Side-chain changes in a minibinder against a Desulfovibrio protein

The target is the bacteriophage CI repressor N-terminal domain-containing protein from Desulfovibrio.

Target sequence: MSVSLLSDFAAAMERIRAVTGCGTQRELGRFLGINQSAISDAKRRGTIPAEWLLTLLRGKGINPDWILTGKGARCLRPAEPAEAAFQTVSVTDISPPE

Starting binder sequence: SPEAERERRLYLRQILYFRPAVRRMLEEARRAGERARERALRLKREAVEYFRRYAGEYGLDEAIDALERV

Backbone model:
Amino acid sequence: MSVSLLSDFAAAMERIRAVTGCGTQRELGRFLGINQSAISDAKRRGTIPAEWLLTLLRGKGINPDWILTGKGARCLRPAEPAEAAFQTVSVTDISPPE
Amino acid sequence: SPEAERERRLYLRQILYFRPAVRRMLEEARRAGERARERALRLKREAVEYFRRYAGEYGLDEAIDALERV
């Protein structure tokens, strides 16, 4: 049974919204560096483009398998201890392109 | 070490997810034209660069090279 990726598009999108904090297609497009029509095309096809998965992996260390299936570790690297998660440091999400 | 083995398995899993995705994008690009082909090749290049930078130390050169050859 290999249709779970297609039938779970809405769930995968919810996981993407959760890890990006993007509530709208406009916000998500800005985060992923794509236009809204690309998001609409993905919705119509029912598939998460590999480019989005790579962006999330590079930018936030998010496990692509978790995005697609909800199974496994959310992040490829172990999470920091809980006390580090309480730091109120402003996160500048700017990484050099190279 | 056990930490290094965990990192190796995680990166290998990701390489194995991207390889068929890149192959599929290139196959679809054969019908969709040069702009789609350029996008598929850019995705492959960026993935290979990412894995060489962060996963090369875990003995994954063959898997990364296989991704590049897709």

All structures and outcomes described here are computed predictions, and none comes from an experiment.

The change p.Glu57Pro makes for a worse predicted binder than the starting sequence, which remains the parent, the best design so far. Glu57, in the binder's second helix, has no lasting contact with the target, yet with proline there the binder cannot be placed reliably. Proline may disturb the helix, but the contacts do not explain the result.

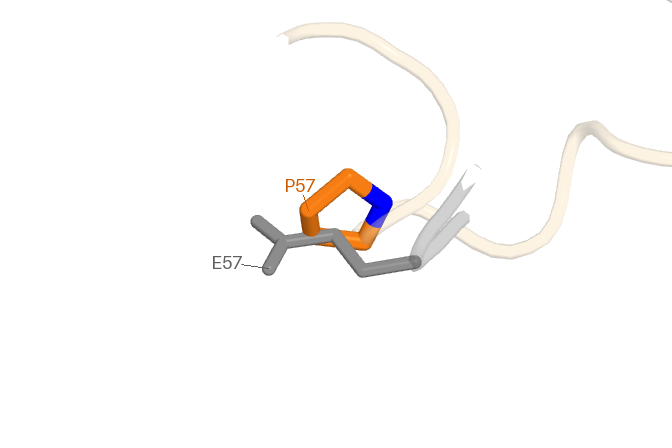
The site of p.Glu57Pro, old side chain in gray and new in orange, with no target residue (blue in other close-ups) near enough to be drawn. These views use one predicted model apiece and draw its polar contacts as dashes; a bond that most other predictions lack is treated as absent in the text.

In the first helix, p.Leu10Arg weakens predicted binding. The parent's Leu10 rests against target Leu76, whereas the arginine design has no well-defined position on the target. A charged group is probably a poor partner for that nonpolar side chain.

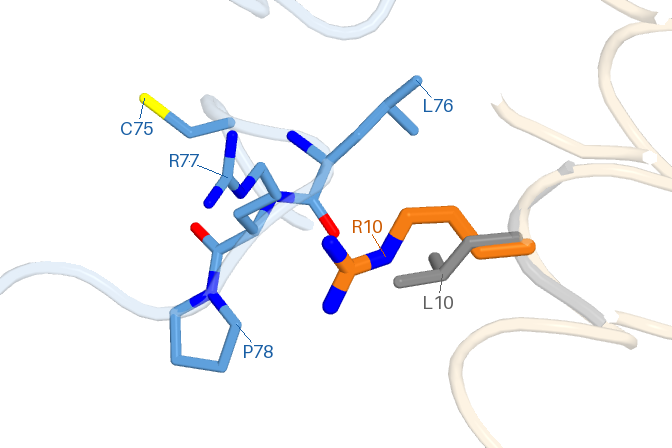
The p.Leu10Arg design laid onto the parent's pose, beside target Cys75, Leu76, Arg77 and Pro78.

Against the parent, the p.Gln14Arg design loses on predicted affinity. Gln14, one turn further along the first helix, hydrogen-bonds to target Asn63 and lies against Pro64 and Leu76. With arginine, no dependable complex emerges, suggesting that this site has little tolerance for extra length or charge.

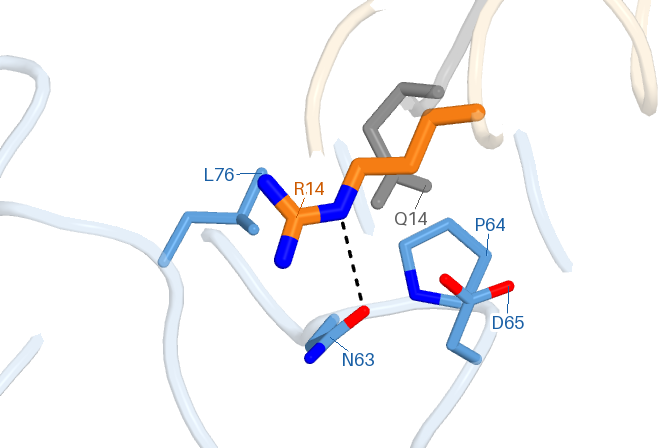
The change p.Gln14Arg among target Asn63, Pro64, Asp65 and Leu76.

The combination p.Met25Arg/p.Glu38Arg/p.Glu57Pro makes for a far better predicted binder and becomes the parent. In the first helix, Met25 has no steady partner, while Arg25 forms a salt bridge with target Glu51. Binder Tyr50 also gains contact with target Arg77. Binder positions 38 and 57 make no lasting contact before or after. The new charge pair is a plausible cause, but no design isolates it. All three changes are carried forward, including the proline that is unfavorable alone.

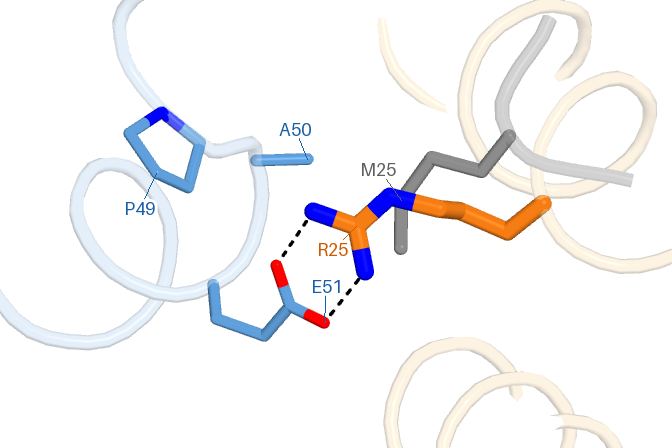
The change p.Met25Arg near target Pro49, Ala50 and Glu51.

The change p.Phe18Gly greatly weakens modelled binding. From the first helix, the ring of Phe18 covers target Ala50, Leu53 and Leu54, a nonpolar patch on a helix. The glycine design finds no reliable placement. Glycine offers nothing to bury against that patch and also tends to loosen helices, and either effect could contribute.

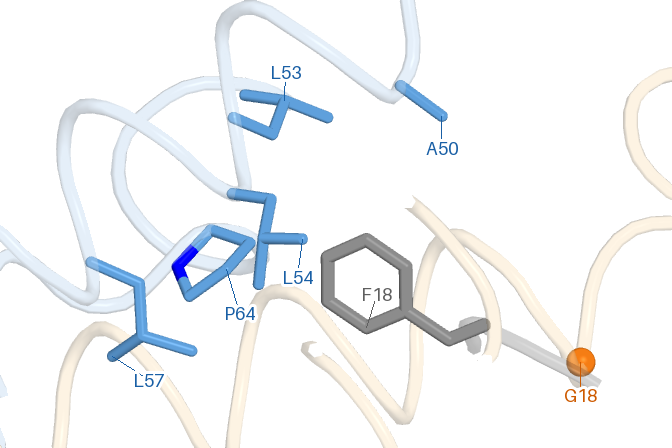
The p.Phe18Gly design laid onto the parent's pose, with target Ala50, Leu53, Leu54, Leu57 and Pro64.

The p.Tyr50Ser design loses heavily to the parent on computed affinity. Tyr50, in the binder's second helix, lies across target Leu57, Arg58 and Arg77, while serine only grazes Leu54, Leu57 and Arg58. The binder shifts, and its Phe51 leaves target Leu57. New contacts join binder Gln14 to target Asp65 and binder Tyr54 to target Leu57, and binder Glu49 forms a salt bridge with target Arg58. These apparently cannot replace the broad surface of the aromatic ring.

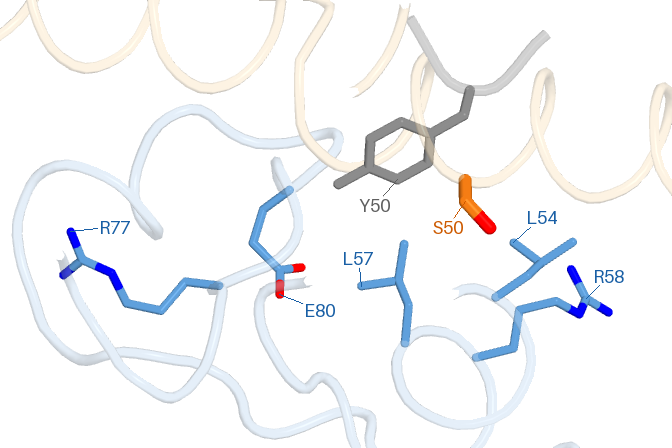
The change p.Tyr50Ser facing target Leu54, Leu57, Arg58, Arg77 and Glu80.

Together, p.Leu10Val/p.Leu43Ser/p.Phe51Tyr make for a far worse predicted binder. In the parent, Leu10 brushes target Leu76, and in the second helix Leu43 sits against target Ala50, Glu51 and Leu54 while Phe51 meets target Leu57. The design has no settled binding mode. Shortening two nonpolar side chains and introducing hydroxyl groups probably erodes hydrophobic packing, though the share of each change is unknown.

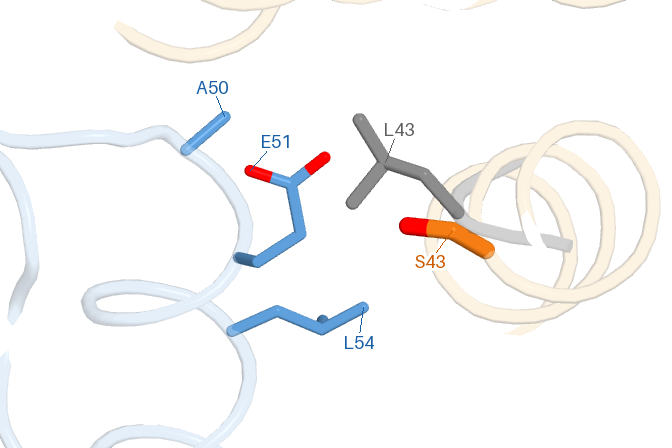
The change p.Leu43Ser beside target Ala50, Glu51 and Leu54.

The set p.Gln14Ile/p.Phe18Arg/p.Phe51Met sharply weakens predicted binding. The binder adopts a different pose. Whereas Gln14 contacts target Asn63 and Pro64, Ile14 meets Pro64 and takes over the Ala50, Leu53 and Leu54 patch formerly under binder Phe18. Arg18 instead pairs with target Asp65 and leans on Leu76, and binder position 51 trades target Leu57 for a faint touch on Asp65. The rearrangement may reflect the cost of putting a charge on a nonpolar patch, but it gives no separate verdict on any one change.

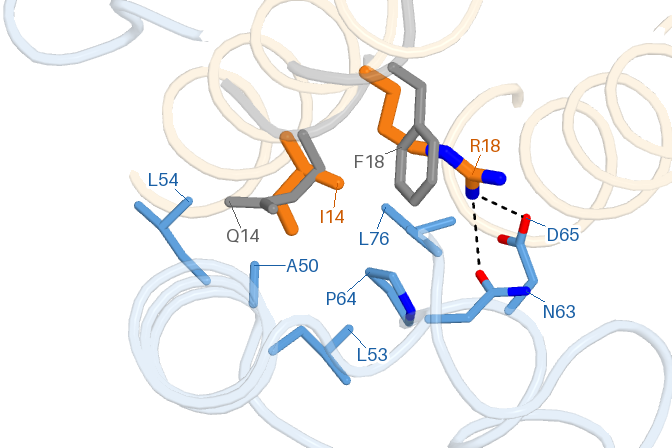
The changes p.Gln14Ile/p.Phe18Arg, with the parent laid onto the new pose, among target Ala50, Leu53, Leu54, Asn63, Pro64, Asp65 and Leu76.

The p.Tyr54Trp design roughly ties on predicted affinity, and the parent is retained. Tyr54, in the binder's second helix, touches target Arg77 and Glu80, and tryptophan keeps only Arg77. Either ring seems able to lie against the arginine, with no evident gain from the larger one.

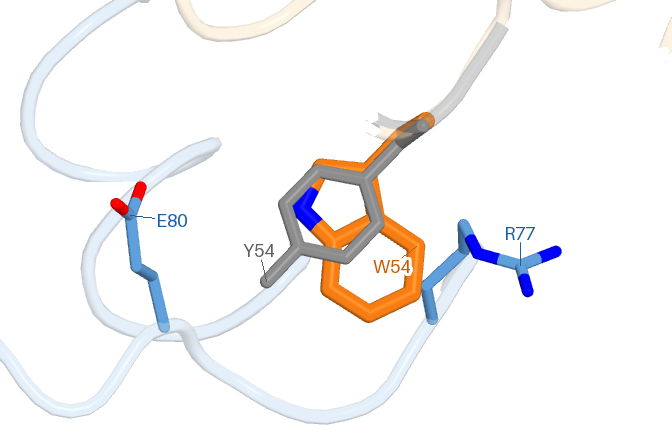
The change p.Tyr54Trp next to target Arg77 and Glu80.

The change p.Leu43Lys makes for a much worse binder in the prediction. The parent's Leu43 fits against target Ala50, Glu51 and Leu54, and with lysine the complex becomes uncertain. Although lysine could in principle pair with Glu51, this position appears to need nonpolar bulk more than a complementary charge.

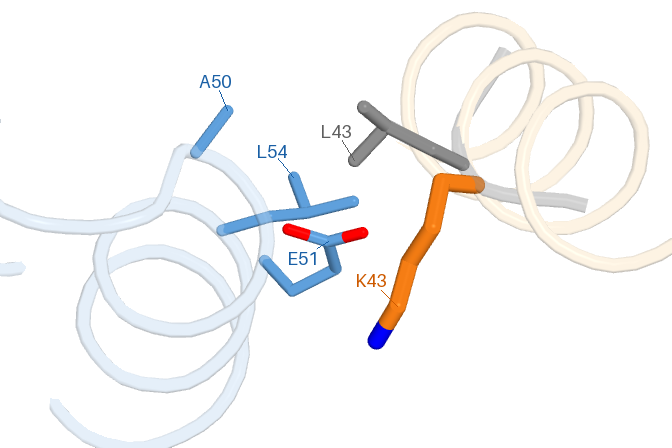
The p.Leu43Lys design laid onto the parent's pose, with target Ala50, Glu51 and Leu54.

In the third helix, p.Ala66Glu has essentially no effect on predicted binding and is not kept. Neither side chain engages the target steadily. Elsewhere, a salt bridge between binder Arg53 and target Glu80 disappears, which suggests that this pairing contributes little.

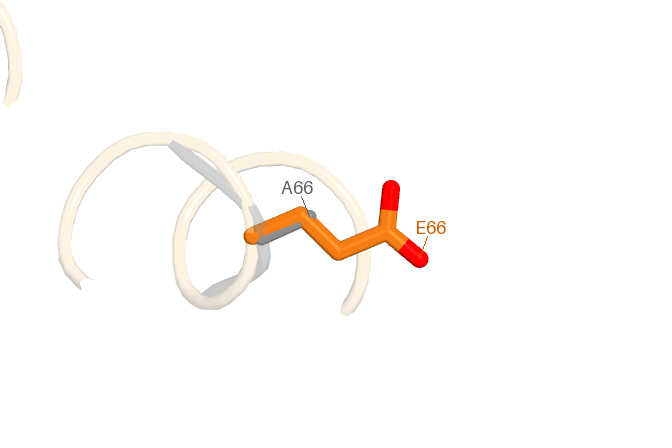
The site of p.Ala66Glu, with no target residue close enough to be drawn.

Against the parent, the p.Leu10Val/p.Ala47Leu/p.Tyr50Leu design loses by a wide margin on expected affinity. Before the changes, Leu10 skims target Leu76, Ala47 in the second helix sits against target Leu54, and Tyr50 spans target Leu57, Arg58 and Arg77. Afterwards no arrangement is convincing. Leucine may crowd the space that alanine fills, and loss of the ring echoes p.Tyr50Ser, but the effects cannot be separated.

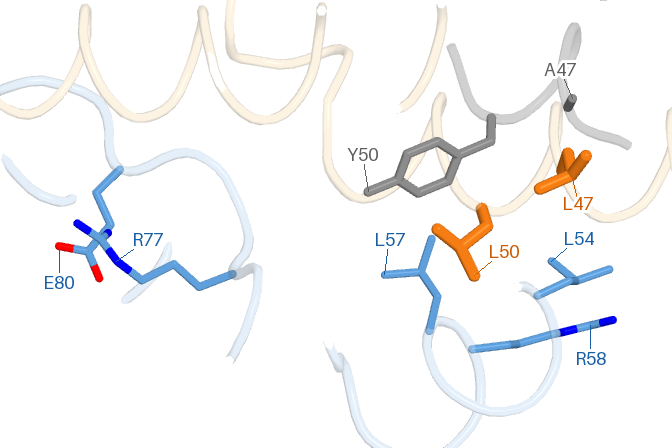
The changes p.Ala47Leu/p.Tyr50Leu opposite target Leu54, Leu57, Arg58, Arg77 and Glu80.

The combination p.Arg13Tyr/p.Phe18Val/p.Arg53Asn makes for a far worse modelled binder. In the parent, Arg13 of the first helix forms a salt bridge with target Asp65, Arg53 of the second forms one with target Glu80, and Phe18 covers the patch around target Leu54. The design cannot be positioned with confidence. It removes both charges and shrinks a hydrophobic anchor, although the earlier harmless loss of the Glu80 pairing makes that bridge a less likely cause.

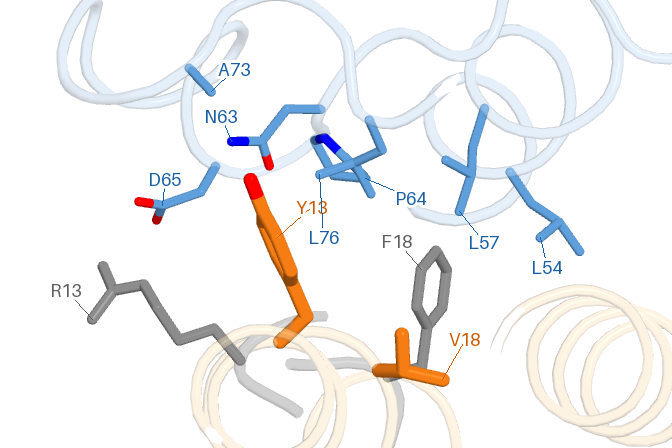
The changes p.Arg13Tyr/p.Phe18Val laid onto the parent's pose, with target Leu54, Leu57, Asn63, Pro64, Asp65, Ala73 and Leu76.

The set p.Ala21Ser/p.Leu43Glu/p.Tyr54Phe greatly weakens computed binding. The parent's Ala21, in the first helix, just reaches target Ala50, its Leu43 contacts target Ala50, Glu51 and Leu54, and its Tyr54 meets target Arg77 and Glu80. No clear pose survives the changes. Glu43 would bring a negative charge beside target Glu51 and a nonpolar surface, a likely penalty, though the other two changes may add to it.

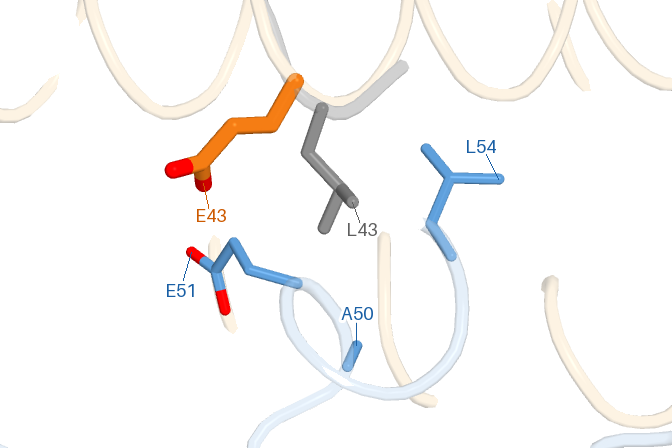
The change p.Leu43Glu laid onto the parent's pose, near target Ala50, Glu51 and Leu54.

The p.Arg13Lys/p.Glu46Arg/p.Tyr50Glu design falls far behind the parent on predicted affinity. Lys13 lacks the arginine's salt bridge with target Asp65 and only brushes Leu76. In the second helix, Arg46 gives up the glutamate's bridge to target Arg58 and merely grazes Glu51 and Leu54. Glu50 contacts target Leu54 in place of Leu57, Arg58 and Arg77. The binder shifts, and its Ala47, Phe51 and Arg53 lose their partners too. Broken charge pairs and lost aromatic packing probably act together.

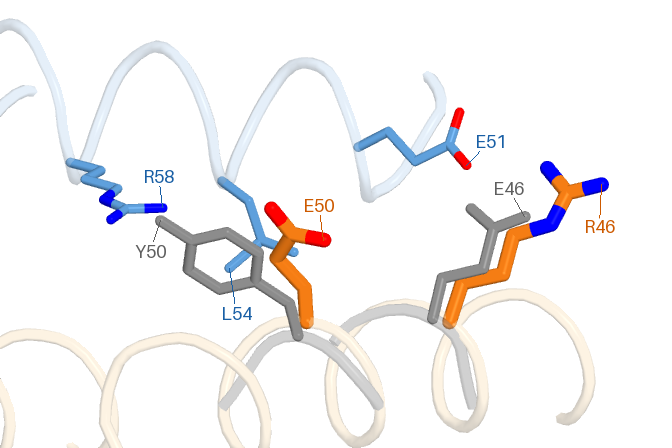
The changes p.Glu46Arg/p.Tyr50Glu, with the parent laid onto the new pose, beside target Glu51, Leu54 and Arg58.

Together, p.Phe18Trp/p.Arg25Tyr/p.Leu43Asn make for a much worse predicted binder. All three parent residues engage one stretch of target helix, Phe18 and Leu43 around Ala50 and Leu54, and Arg25 through its bridge to Glu51. The design has no trustworthy placement. A bulkier ring, a lost charge and a polar amide could each spoil the fit there.

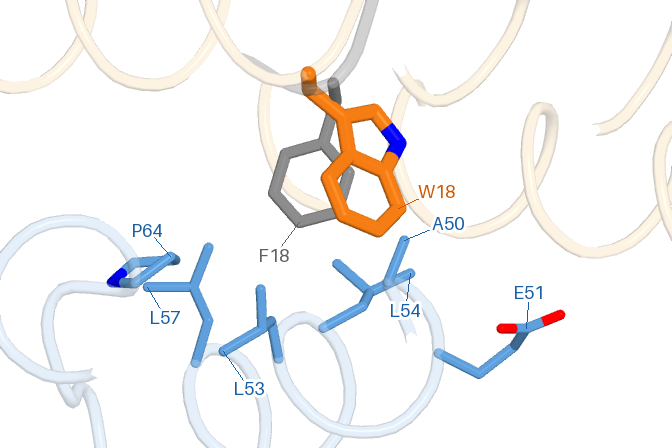
The change p.Phe18Trp laid onto the parent's pose, with target Ala50, Glu51, Leu53, Leu54, Leu57 and Pro64.

The change p.Gln14Val greatly improves predicted binding, and this design becomes the parent. Valine gives up the glutamine's hydrogen bond to target Asn63 but stays against Pro64. The binder shifts, and its Glu7 and Tyr11 gain hydrogen bonds to the backbone of target Arg77, with Glu7 also resting on that residue. In exchange, binder Phe18, Leu43 and Tyr50 lose contact with target Leu53, Leu54 and Arg77, respectively. A compact nonpolar side chain may suit the proline ring and let the first helix settle toward the target's loop. That reading fits the poor result with arginine, while the similar isoleucine appears only alongside two other changes, one of which removes Phe18.

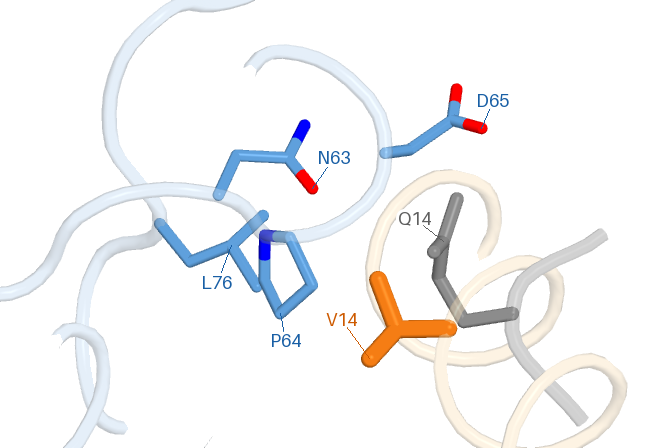
The change p.Gln14Val among target Asn63, Pro64, Asp65 and Leu76.

Against this parent, the p.Leu10Phe/p.Phe18Gly/p.Leu43Glu design loses heavily on modelled affinity. The parent's Leu10 now contacts target Ala73 and Leu76, its Phe18 target Ala50 and Leu54, and its Leu43 target Ala50 and Glu51. The changes leave the binding mode unresolved. Glycine at position 18 is already damaging alone in the previous parent, so little can be inferred about Phe10.

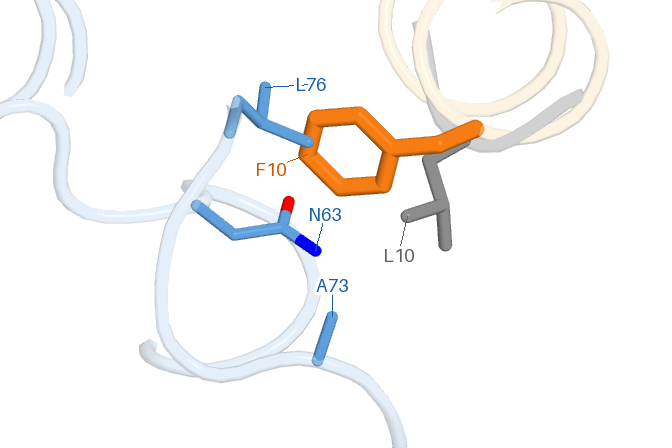
The change p.Leu10Phe laid onto the parent's pose, near target Asn63, Ala73 and Leu76.

The best design overall is p.Gln14Val/p.Met25Arg/p.Glu38Arg/p.Glu57Pro, which has a confidently modelled interface and is predicted to bind far better than the starting sequence.

Final binder sequence: SPEAERERRLYLRVILYFRPAVRRRLEEARRAGERARRRALRLKREAVEYFRRYAGPYGLDEAIDALERV

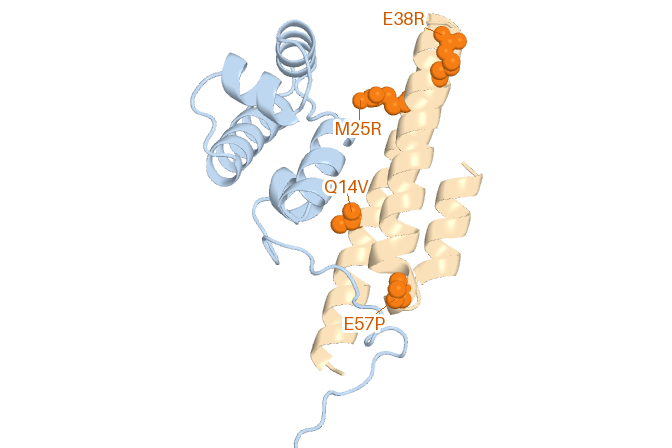
The whole final complex, with the target in pale blue, the binder in pale orange and the side chains that differ from the start as orange spheres.

The predictions favor a binder whose first two helices cover the target's nonpolar Ala50, Leu54 and Leu57. Single changes give the clearest support to aromatic rings at binder positions 18 and 50 and leucine at 43, while a small Ala47 and nonpolar Phe51 complete that surface. Around it lie complementary charges, with binder Arg13, Arg25 and Glu46 pairing with target Asp65, Glu51 and Arg58, respectively.

Toward the target's loops, the predictions favor a compact valine at binder position 14 against target Pro64, and a nonpolar Leu10 against target Leu76. In the best design, binder Glu7, Tyr11 and Tyr58 hydrogen-bond to the backbone of target Arg77, and binder Tyr54 and Pro57 meet target Ala79. Binder Tyr17 adds packing against target Leu53 and Leu68.

Tryptophan at binder position 54 and glutamate at 66 are tolerated without predicted gain. The changes to avoid are arginine at 10 or 14, charged or polar side chains at 43, and loss of the ring at 18 or 50, even where a new salt bridge forms in return.